Biochemist: What is the target, and where is its site?

Structural biologist: It is subunit F of the bacterial Na(+)-translocating NADH-quinone reductase, possibly just one domain. The site is mostly strands and loops, with a little helix, and mixes hydrophobic and charged side chains. Every structure and binding effect here is a computed prediction, not an experimental finding.

Biochemist: The target sequence is MVESKKNIHELGVNYINDLLERVGFTIHEVNVDPDHHFQIYAQFKERALLIAVRTAYHPGAGTIDETMRQRLVEEARQLKAVPHFAGLSLTTSAANDSQLDNIDEEGTYEIFFSGMIAVR

The starting binder, a nanobody numbered sequentially along its chain, is EVQLVESGGGLVQAGDSLRLSCTASGRGFSDYDYAWFRQAPGKEREFVSVISLRFGILDYADSVRGRFSISADSAKNTVYLQMNSLKPEDTAVYYCAVDESGNSNDYDKAELYDHWGQGTQVTVSS

In silico complex, binder last:
Amino acid sequence: MVESKKNIHELGVNYINDLLERVGFTIHEVNVDPDHHFQIYAQFKERALLIAVRTAYHPGAGTIDETMRQRLVEEARQLKAVPHFAGLSLTTSAANDSQLDNIDEEGTYEIFFSGMIAVR
Amino acid sequence: EVQLVESGGGLVQAGDSLRLSCTASGRGFSDYDYAWFRQAPGKEREFVSVISLRFGILDYADSVRGRFSISADSAKNTVYLQMNSLKPEDTAVYYCAVDESGNSNDYDKAELYDHWGQGTQVTVSS
């Protein structure tokens, strides 16, 4: 694998950030550190989200371990936000599609994402 | 203005699966929050699941998490609830509800929703 795992992590975080902005969220904080329990803190009116974003290469999808889940839930409680998890899957099969948003310098990819799931 | 019609209920045995549908009429399907609630005899309506189509957000009540899955097909203006590993405790009338504002963390409260379907009965025998 030529690309590092932290490189695809940042791509996934940026993907979710862009999606939230497009649908009208105000972004309070973005954190691209994969060892941090959350990556995005965002708000739409009274709806506040604290989001852990994880990205993996297809056929996998990003996952969150129990320790990070517990930290996410606890900080969301303190912020009066709802904790969410976005698990993304990235493929390099999109190399022929130059229209993919936020494409990097080494090639093109597609990100697959089926929704942010509230966690407890 | 928005009308919701549930379907797919029935009598099944414990351990079975069932898929409920909620078809919405009117405009703006993809901008709304859709929730499933259920009401067992003698009990209050309880939250089951929500999908925020505008924001791509999902949530589930603890009692169904891991067993139920909510989804939508915007081409059919339909929200689905896939119910797996059904238990007798899942026996209830299931209601679809819509919140056109999509701006509240209180989506698990029945009071948020002014538009409800008529419900579909699910009965799970042991």
């Amino acid at each position: 694998m030529v690309e590092s795992k932290k490189n695809i992590h940042e791509l996934g975080v940026n993907y979710i950030n862009d999606l939230l902005e497009r649908v009208g969220f105000t972004i309070h904080e973005v954190n691209v550190d994969p060892d941090h329990h959350f990556q995005i803190y965002a708000q739409f009116k009274e709806r506040a989200l604290l989001i852990a974003v994880r990205t993996a290469y297809h056929p996998g999808a990003g996952t969150i371990d129990e320790t990070m889940r517990q930290r996410l839930v606890e900080e969301a409680r303190q912020l009066k936000a709802v904790p969410h998890f976005a698990g993304l899957s990235l493929t390099t099969s999109a190399a022929n599609d130059s229209q993919l948003d936020n494409i990097d310098e080494e090639g093109t990819y597609e990100i697959f994402f089926s929704g942010m799931i509230a966690v407890r | 203005e928005v009308q919701l019609v549930e379907s797919g209920g029935g009598l099944v045995q414990a351990g079975d699966s069932l898929r409920l549908s909620c078809t919405a009429s009117g405009r703006g399907f993809s901008d709304y929050d859709y929730a499933w609630f259920r009401q067992a005899p003698g009990k209050e309506r309880e939250f089951v699941s929500v999908i925020s189509l505008r924001f791509g957000i999902l949530d589930y009540a603890d009692s169904v998490r891991g067993r139920f899955s909510i989804s939508a097909d915007s081409a059919k203006n339909t929200v689905y609830l896939q119910m797996n590993s059904l238990k007798p405790e899942d026996t209830a009338v299931y209601y679809c509800a819509v919140d056109e504002s999509g701006n509240s963390n209180d989506y698990d409260k029945a009071e948020l929703y002014d538009h409800w379907g008529q419900g579909t009965q699910v009965t799970v025998s042991s």

The first step is D33P/Y107F. Binder Asp33, in CDR1, forms a salt bridge with target Arg47, while Tyr107, in CDR3, grazes target Arg47, Val82 and Ala118. Is the predicted effect enhancing, neutral or detrimental?

Structural biologist: Severely detrimental, so the starting sequence remains our working design. The variant cannot be placed reliably on the target. Proline removes the charge pairing and constrains the backbone, which could explain this, but the two substitutions cannot be separated.

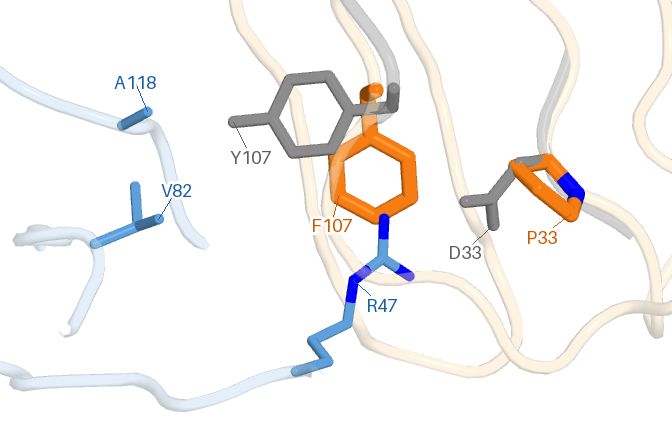
Y107F and D33P, with the variant laid onto the earlier design's pose, old side chains gray, new ones orange, and target Arg47, Val82 and Ala118 blue. The close-ups each come from a single predicted structure, whose polar contacts are dashed; the description keeps to bonds found in a majority of the models.

Biochemist: Next is G56A/N103T. Gly56, in CDR2, hydrogen-bonds backbone to backbone with target Met116. Asn103, in CDR3, does likewise with target Glu46 and rests against Phe44 and Lys45. Would this mature affinity?

Structural biologist: Yes, predicted affinity improves, and both substitutions enter the working design. Ala56 keeps its backbone bond. Thr103 stays against Phe44 and Lys45, while binder Asn105 takes over bonding to the Glu46 backbone and binder Tyr60 meets target Ile117. Both new residues may stiffen their loops, though neither can be credited alone.

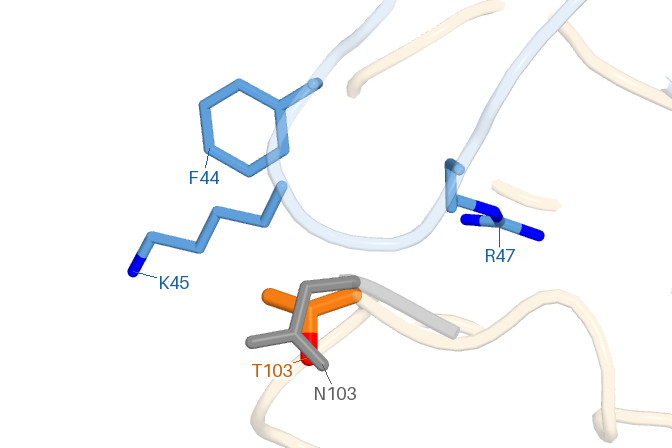
N103T beside target Phe44, Lys45 and Arg47.

Biochemist: Besides that bond to Glu46, binder Asn105 touches target Val82. What is the call on N105I: keep, cut or indifferent?

Structural biologist: Indifferent. Predicted binding is flat, so Asn105 stays. Isoleucine cannot make the side-chain hydrogen bond and lies against Glu46 and Arg47 instead. Binder Ser104 replaces Gly102 as a backbone partner for Arg47, and Thr103 leaves Lys45. The gains and losses seem to cancel.

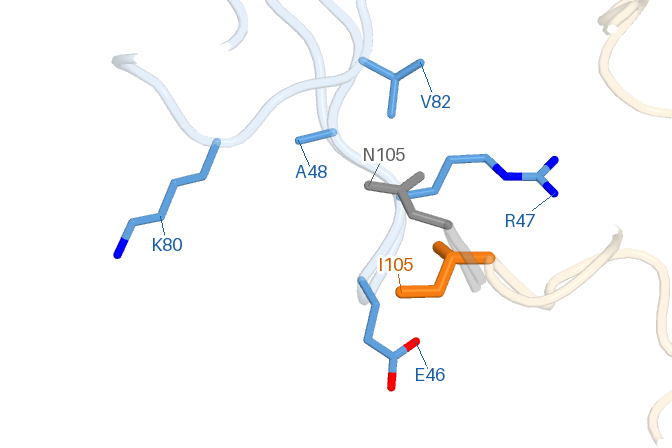
N105I with target Glu46, Arg47, Ala48, Lys80 and Val82.

Biochemist: Binder Arg54, in CDR2, hydrogen-bonds to the backbone of target Val23 and leans on Phe44, while Ala56 bonds to Met116. Is binding preserved with R54E/A56G?

Structural biologist: No, predicted binding falls sharply, and we drop both. Glu54 only brushes Val23. Gly56 retains its backbone bond and Ser104 gains one to Arg47, but Tyr60 leaves Ile117. Glutamate reverses the charge and cannot donate arginine's hydrogen bond, while glycine may loosen the loop. Either could contribute.

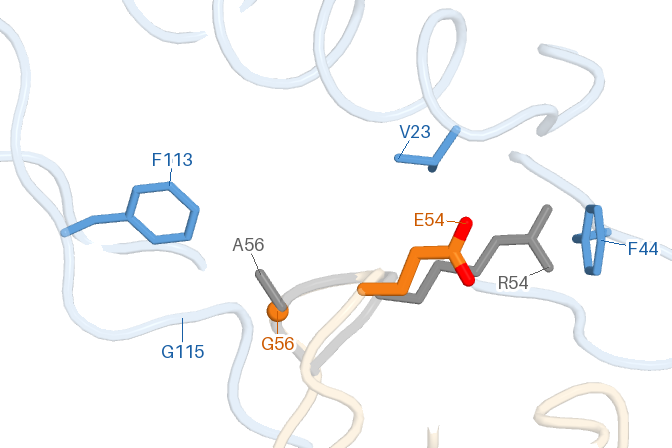
A56G and R54E with target Val23, Phe44, Phe113 and Gly115.

Biochemist: R54K changes that same arginine, next to Val23 and Phe44, on its own. Would ordering it give me a better binder?

Structural biologist: No, an equivalent one by prediction, so Arg54 stays. Lysine makes only glancing contact with Val23, without the hydrogen bond or the Phe44 contact. Those interactions therefore look dispensable, at least when a long, positive side chain remains.

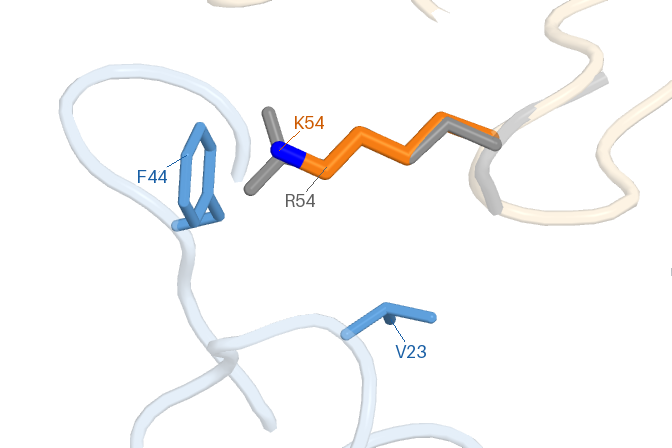
R54K near target Val23 and Phe44.

Biochemist: Binder Ile57, in CDR2, sits against target Leu49, His84 and Met116. Does I57L bind less well than the working design?

Structural biologist: No, it is predicted to bind better, and we adopt it. Leucine keeps those neighbours and also reaches Arg47, although Asn105 loses its bond to Glu46. Leucine is just as large but branches farther from the backbone, so shape probably accounts for the better fit to this largely hydrophobic patch.

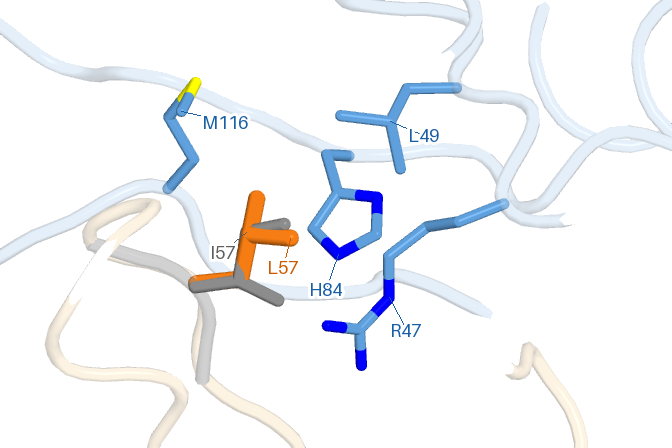
I57L among target Arg47, Leu49, His84 and Met116.

Biochemist: Now take L53P/R54K. Binder Leu53 has no lasting target contact, and Arg54 still engages Val23 and Phe44. How would you classify the effect?

Structural biologist: Neutral in the prediction, so neither is carried forward. Pro53 also stays clear of the target, Lys54 rests on Val23, and Ser104 gains a backbone bond to Arg47. Lysine is tolerated again, and the loop apparently accommodates proline beside it.

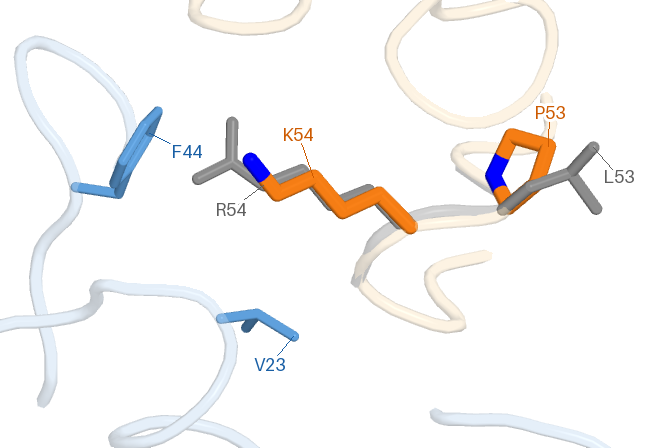
R54K and L53P with target Val23 and Phe44.

Biochemist: Y107M replaces the binder tyrosine that skims Arg47, Val82 and Ala118. Is that an affinity-maturing change?

Structural biologist: No, computed affinity stays flat, and Tyr107 remains. Methionine settles against Arg47, Ser104 bonds to that arginine, and Asn105 bonds to the backbone of target Ala48. These extra contacts bring no evident benefit. The tyrosine looks replaceable, which hints that D33P did the damage in the first step.

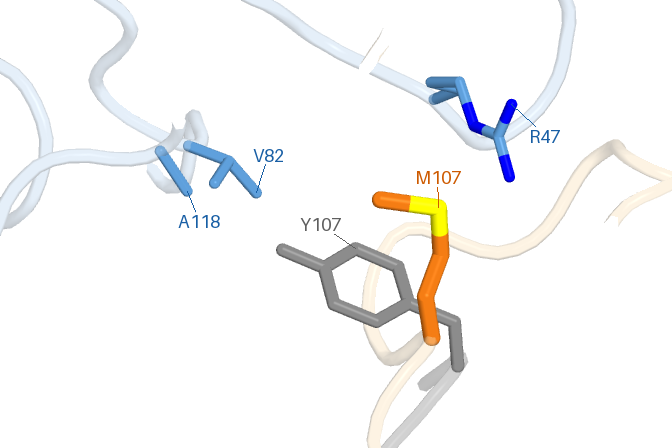
Y107M with target Arg47, Val82 and Ala118.

Biochemist: Binder Asp106, in CDR3, makes no persistent contact with the target. What is your call on D106Y?

Structural biologist: Indifferent, as modelled binding is about the same, and we retain Asp106. Tyrosine finds no steady partner either, though Asn105 now touches Arg47. An aromatic ring presumably adds little without a surface to cover.

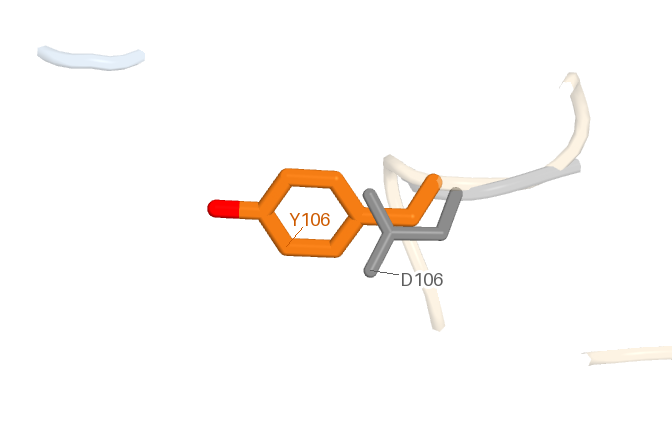
D106Y, with no target residue close enough to be drawn.

Biochemist: Binder Thr103 lies against target Phe44 and Lys45. Is binding preserved with T103D?

Structural biologist: Preserved and improved, the prediction says, so Asp103 joins the working design. It keeps both contacts and adds backbone-to-backbone hydrogen bonds with Glu46 and Arg47, while Asn105 also meets Arg47. A negative charge plausibly suits the nearby Lys45 and Arg47, although Asp103 forms no salt bridge in this model.

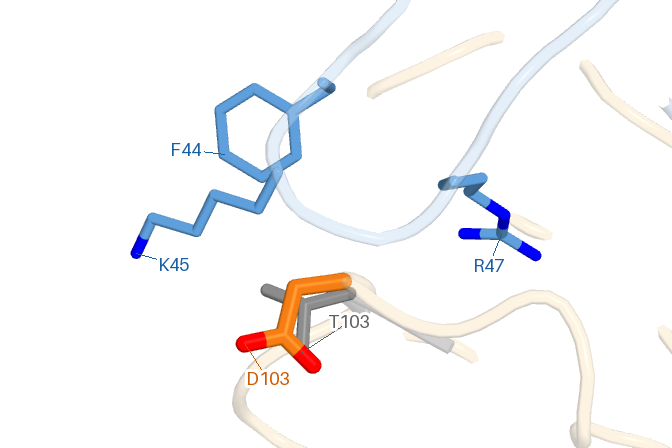
T103D beside target Phe44, Lys45 and Arg47.

Biochemist: D103N/D106F changes that aspartate, with its backbone bonds to Glu46 and Arg47, along with the noncontacting Asp106. Would ordering it get me a better binder?

Structural biologist: No, a worse one is expected, so both aspartates stay. Asn103 still touches Phe44 and Lys45 but loses those bonds, though Ser104 gains one to Arg47. Phe106 finds no partner. Since tyrosine was tolerated at 106, position 103 is the likelier cause, but this pair cannot establish that.

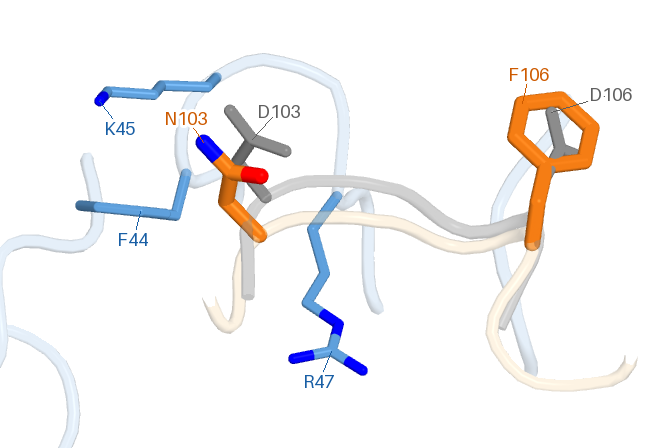
D103N and D106F with target Phe44, Lys45 and Arg47.

Biochemist: Back to binder Arg54, bonded to the Val23 backbone and resting on Phe44. Does R54I bind less well than the working design?

Structural biologist: Yes, it is predicted to bind less well, and we discard it. Isoleucine touches only Val23. So did lysine, without penalty, so the contacts alone don't explain the drop. Taken with the glutamate variant, this suggests that the position prefers a long, flexible, positively charged side chain.

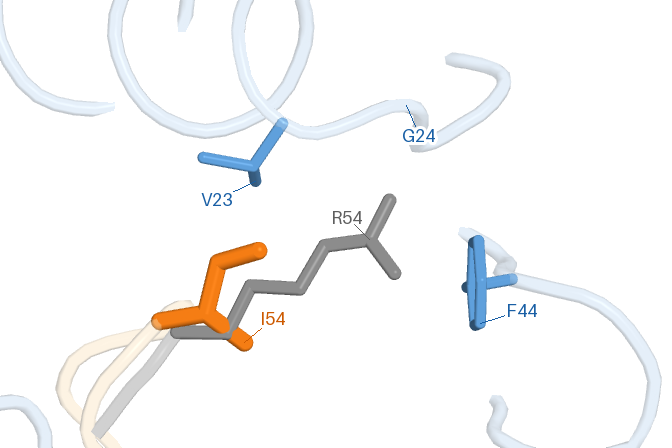
R54I near target Val23, Gly24 and Phe44.

Biochemist: Now D103N alone, at the residue that touches Phe44 and Lys45 and bonds to the Glu46 and Arg47 backbone. Enhancing, neutral or detrimental?

Structural biologist: Detrimental to predicted affinity, so Asp103 stays. Asparagine keeps Phe44, Lys45 and the Arg47 bond, but loses the bond to Glu46. The two side chains are nearly the same shape, and aspartate also outperformed neutral threonine. I infer that its charge matters, perhaps by helping to seat the loop.

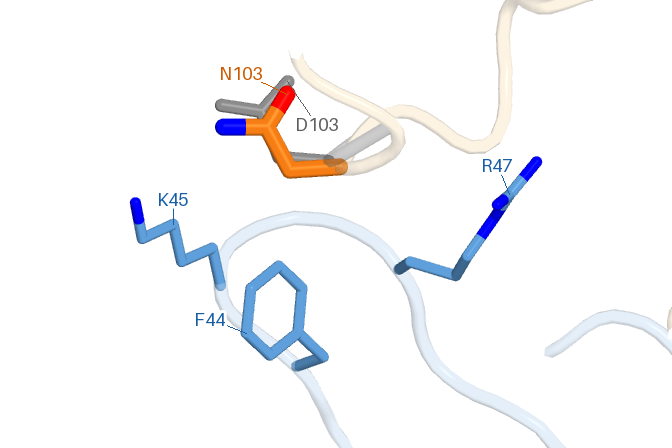
D103N beside target Phe44, Lys45 and Arg47.

Biochemist: Binder Ser52, in CDR2, hydrogen-bonded to target Arg47 at the start and now only grazes it. Would S52E mature affinity?

Structural biologist: No, predicted affinity holds level, and we keep serine. Glu52 forms a salt bridge with Arg47, but binder Asp33 loses its own. Binder Leu58, Tyr60 and Arg65 gain contacts with target Gly115, Ile117 and Arg120, respectively, while binder Arg54 leaves Phe44 and Phe55 leaves Arg47. The new acid seems simply to displace the existing one.

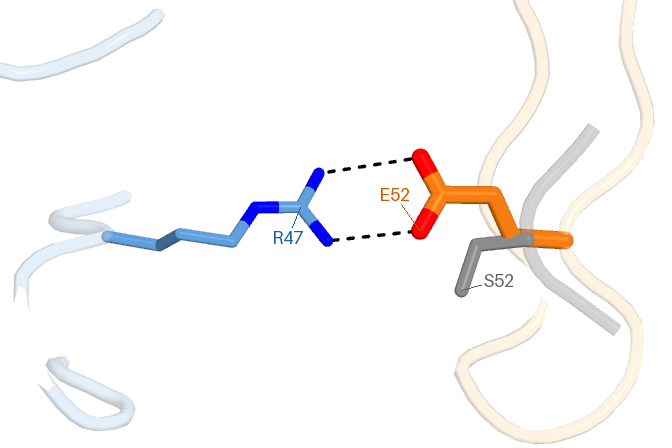
S52E with target Arg47.

Biochemist: Binder Asn105 currently lies against target Arg47 and Val82. Keep, cut or indifferent on N105G?

Structural biologist: Cut, because modelled binding worsens. Glycine hardly reaches Arg47 and loses Val82. Asp103 gains a salt bridge with Lys45 but gives up its backbone bonds to Glu46 and Arg47, and Arg54 leaves Phe44. Isoleucine was tolerated here earlier, so some side-chain bulk, or a less flexible backbone, probably keeps CDR3 in place.

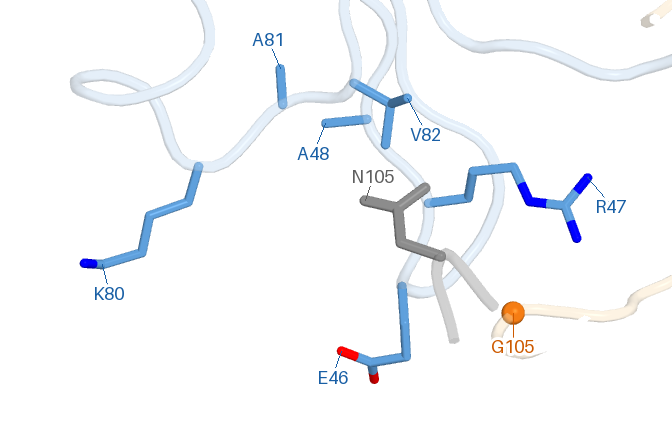
N105G with target Glu46, Arg47, Ala48, Lys80, Ala81 and Val82.

Biochemist: Which design comes out best overall?

Structural biologist: The one carrying G56A/I57L/N103D relative to the start. It is predicted to bind far better than the original, with a confidently modelled interface. Its sequence is EVQLVESGGGLVQAGDSLRLSCTASGRGFSDYDYAWFRQAPGKEREFVSVISLRFALLDYADSVRGRFSISADSAKNTVYLQMNSLKPEDTAVYYCAVDESGDSNDYDKAELYDHWGQGTQVTVSS

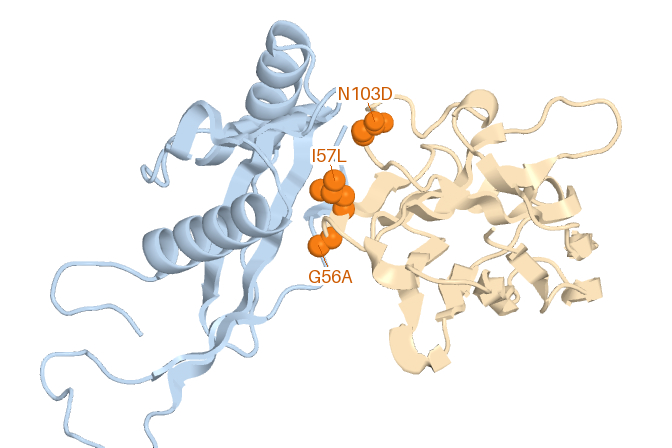
The whole final complex, with the target pale blue, the binder pale orange, and side chains that differ from the start as orange spheres.

Biochemist: So what does this target want from a binder?

Structural biologist: The predictions favor a CDR2 that pairs with the target's backbone, through Ala56 and Leu58 to Met116 and Ala118. They favor hydrophobic side chains alongside: Phe55 against target Val23, Phe25, Phe44 and Arg47, and leucine over isoleucine at 57 against Leu49, His84 and Met116. Position 54 does best with arginine or lysine.

Target Arg47 is the hub, meeting binder Asp33 through a salt bridge and Gly102 and Asp103 through backbone bonds. The models prefer aspartate at 103, and a side chain at 105 to cover Arg47 and Val82. Binder Asp59 and Asp62 pair with target Arg120, although they, like Phe55 and Leu58, were never varied.

The predictions argue against isoleucine at 54, neutral replacements for Asp103 and glycine at 105. Proline at 33 and glutamate at 54 are also suspect, though each appeared only with another substitution. Adding an acid at 52 or an aromatic ring at 106 brings no predicted gain.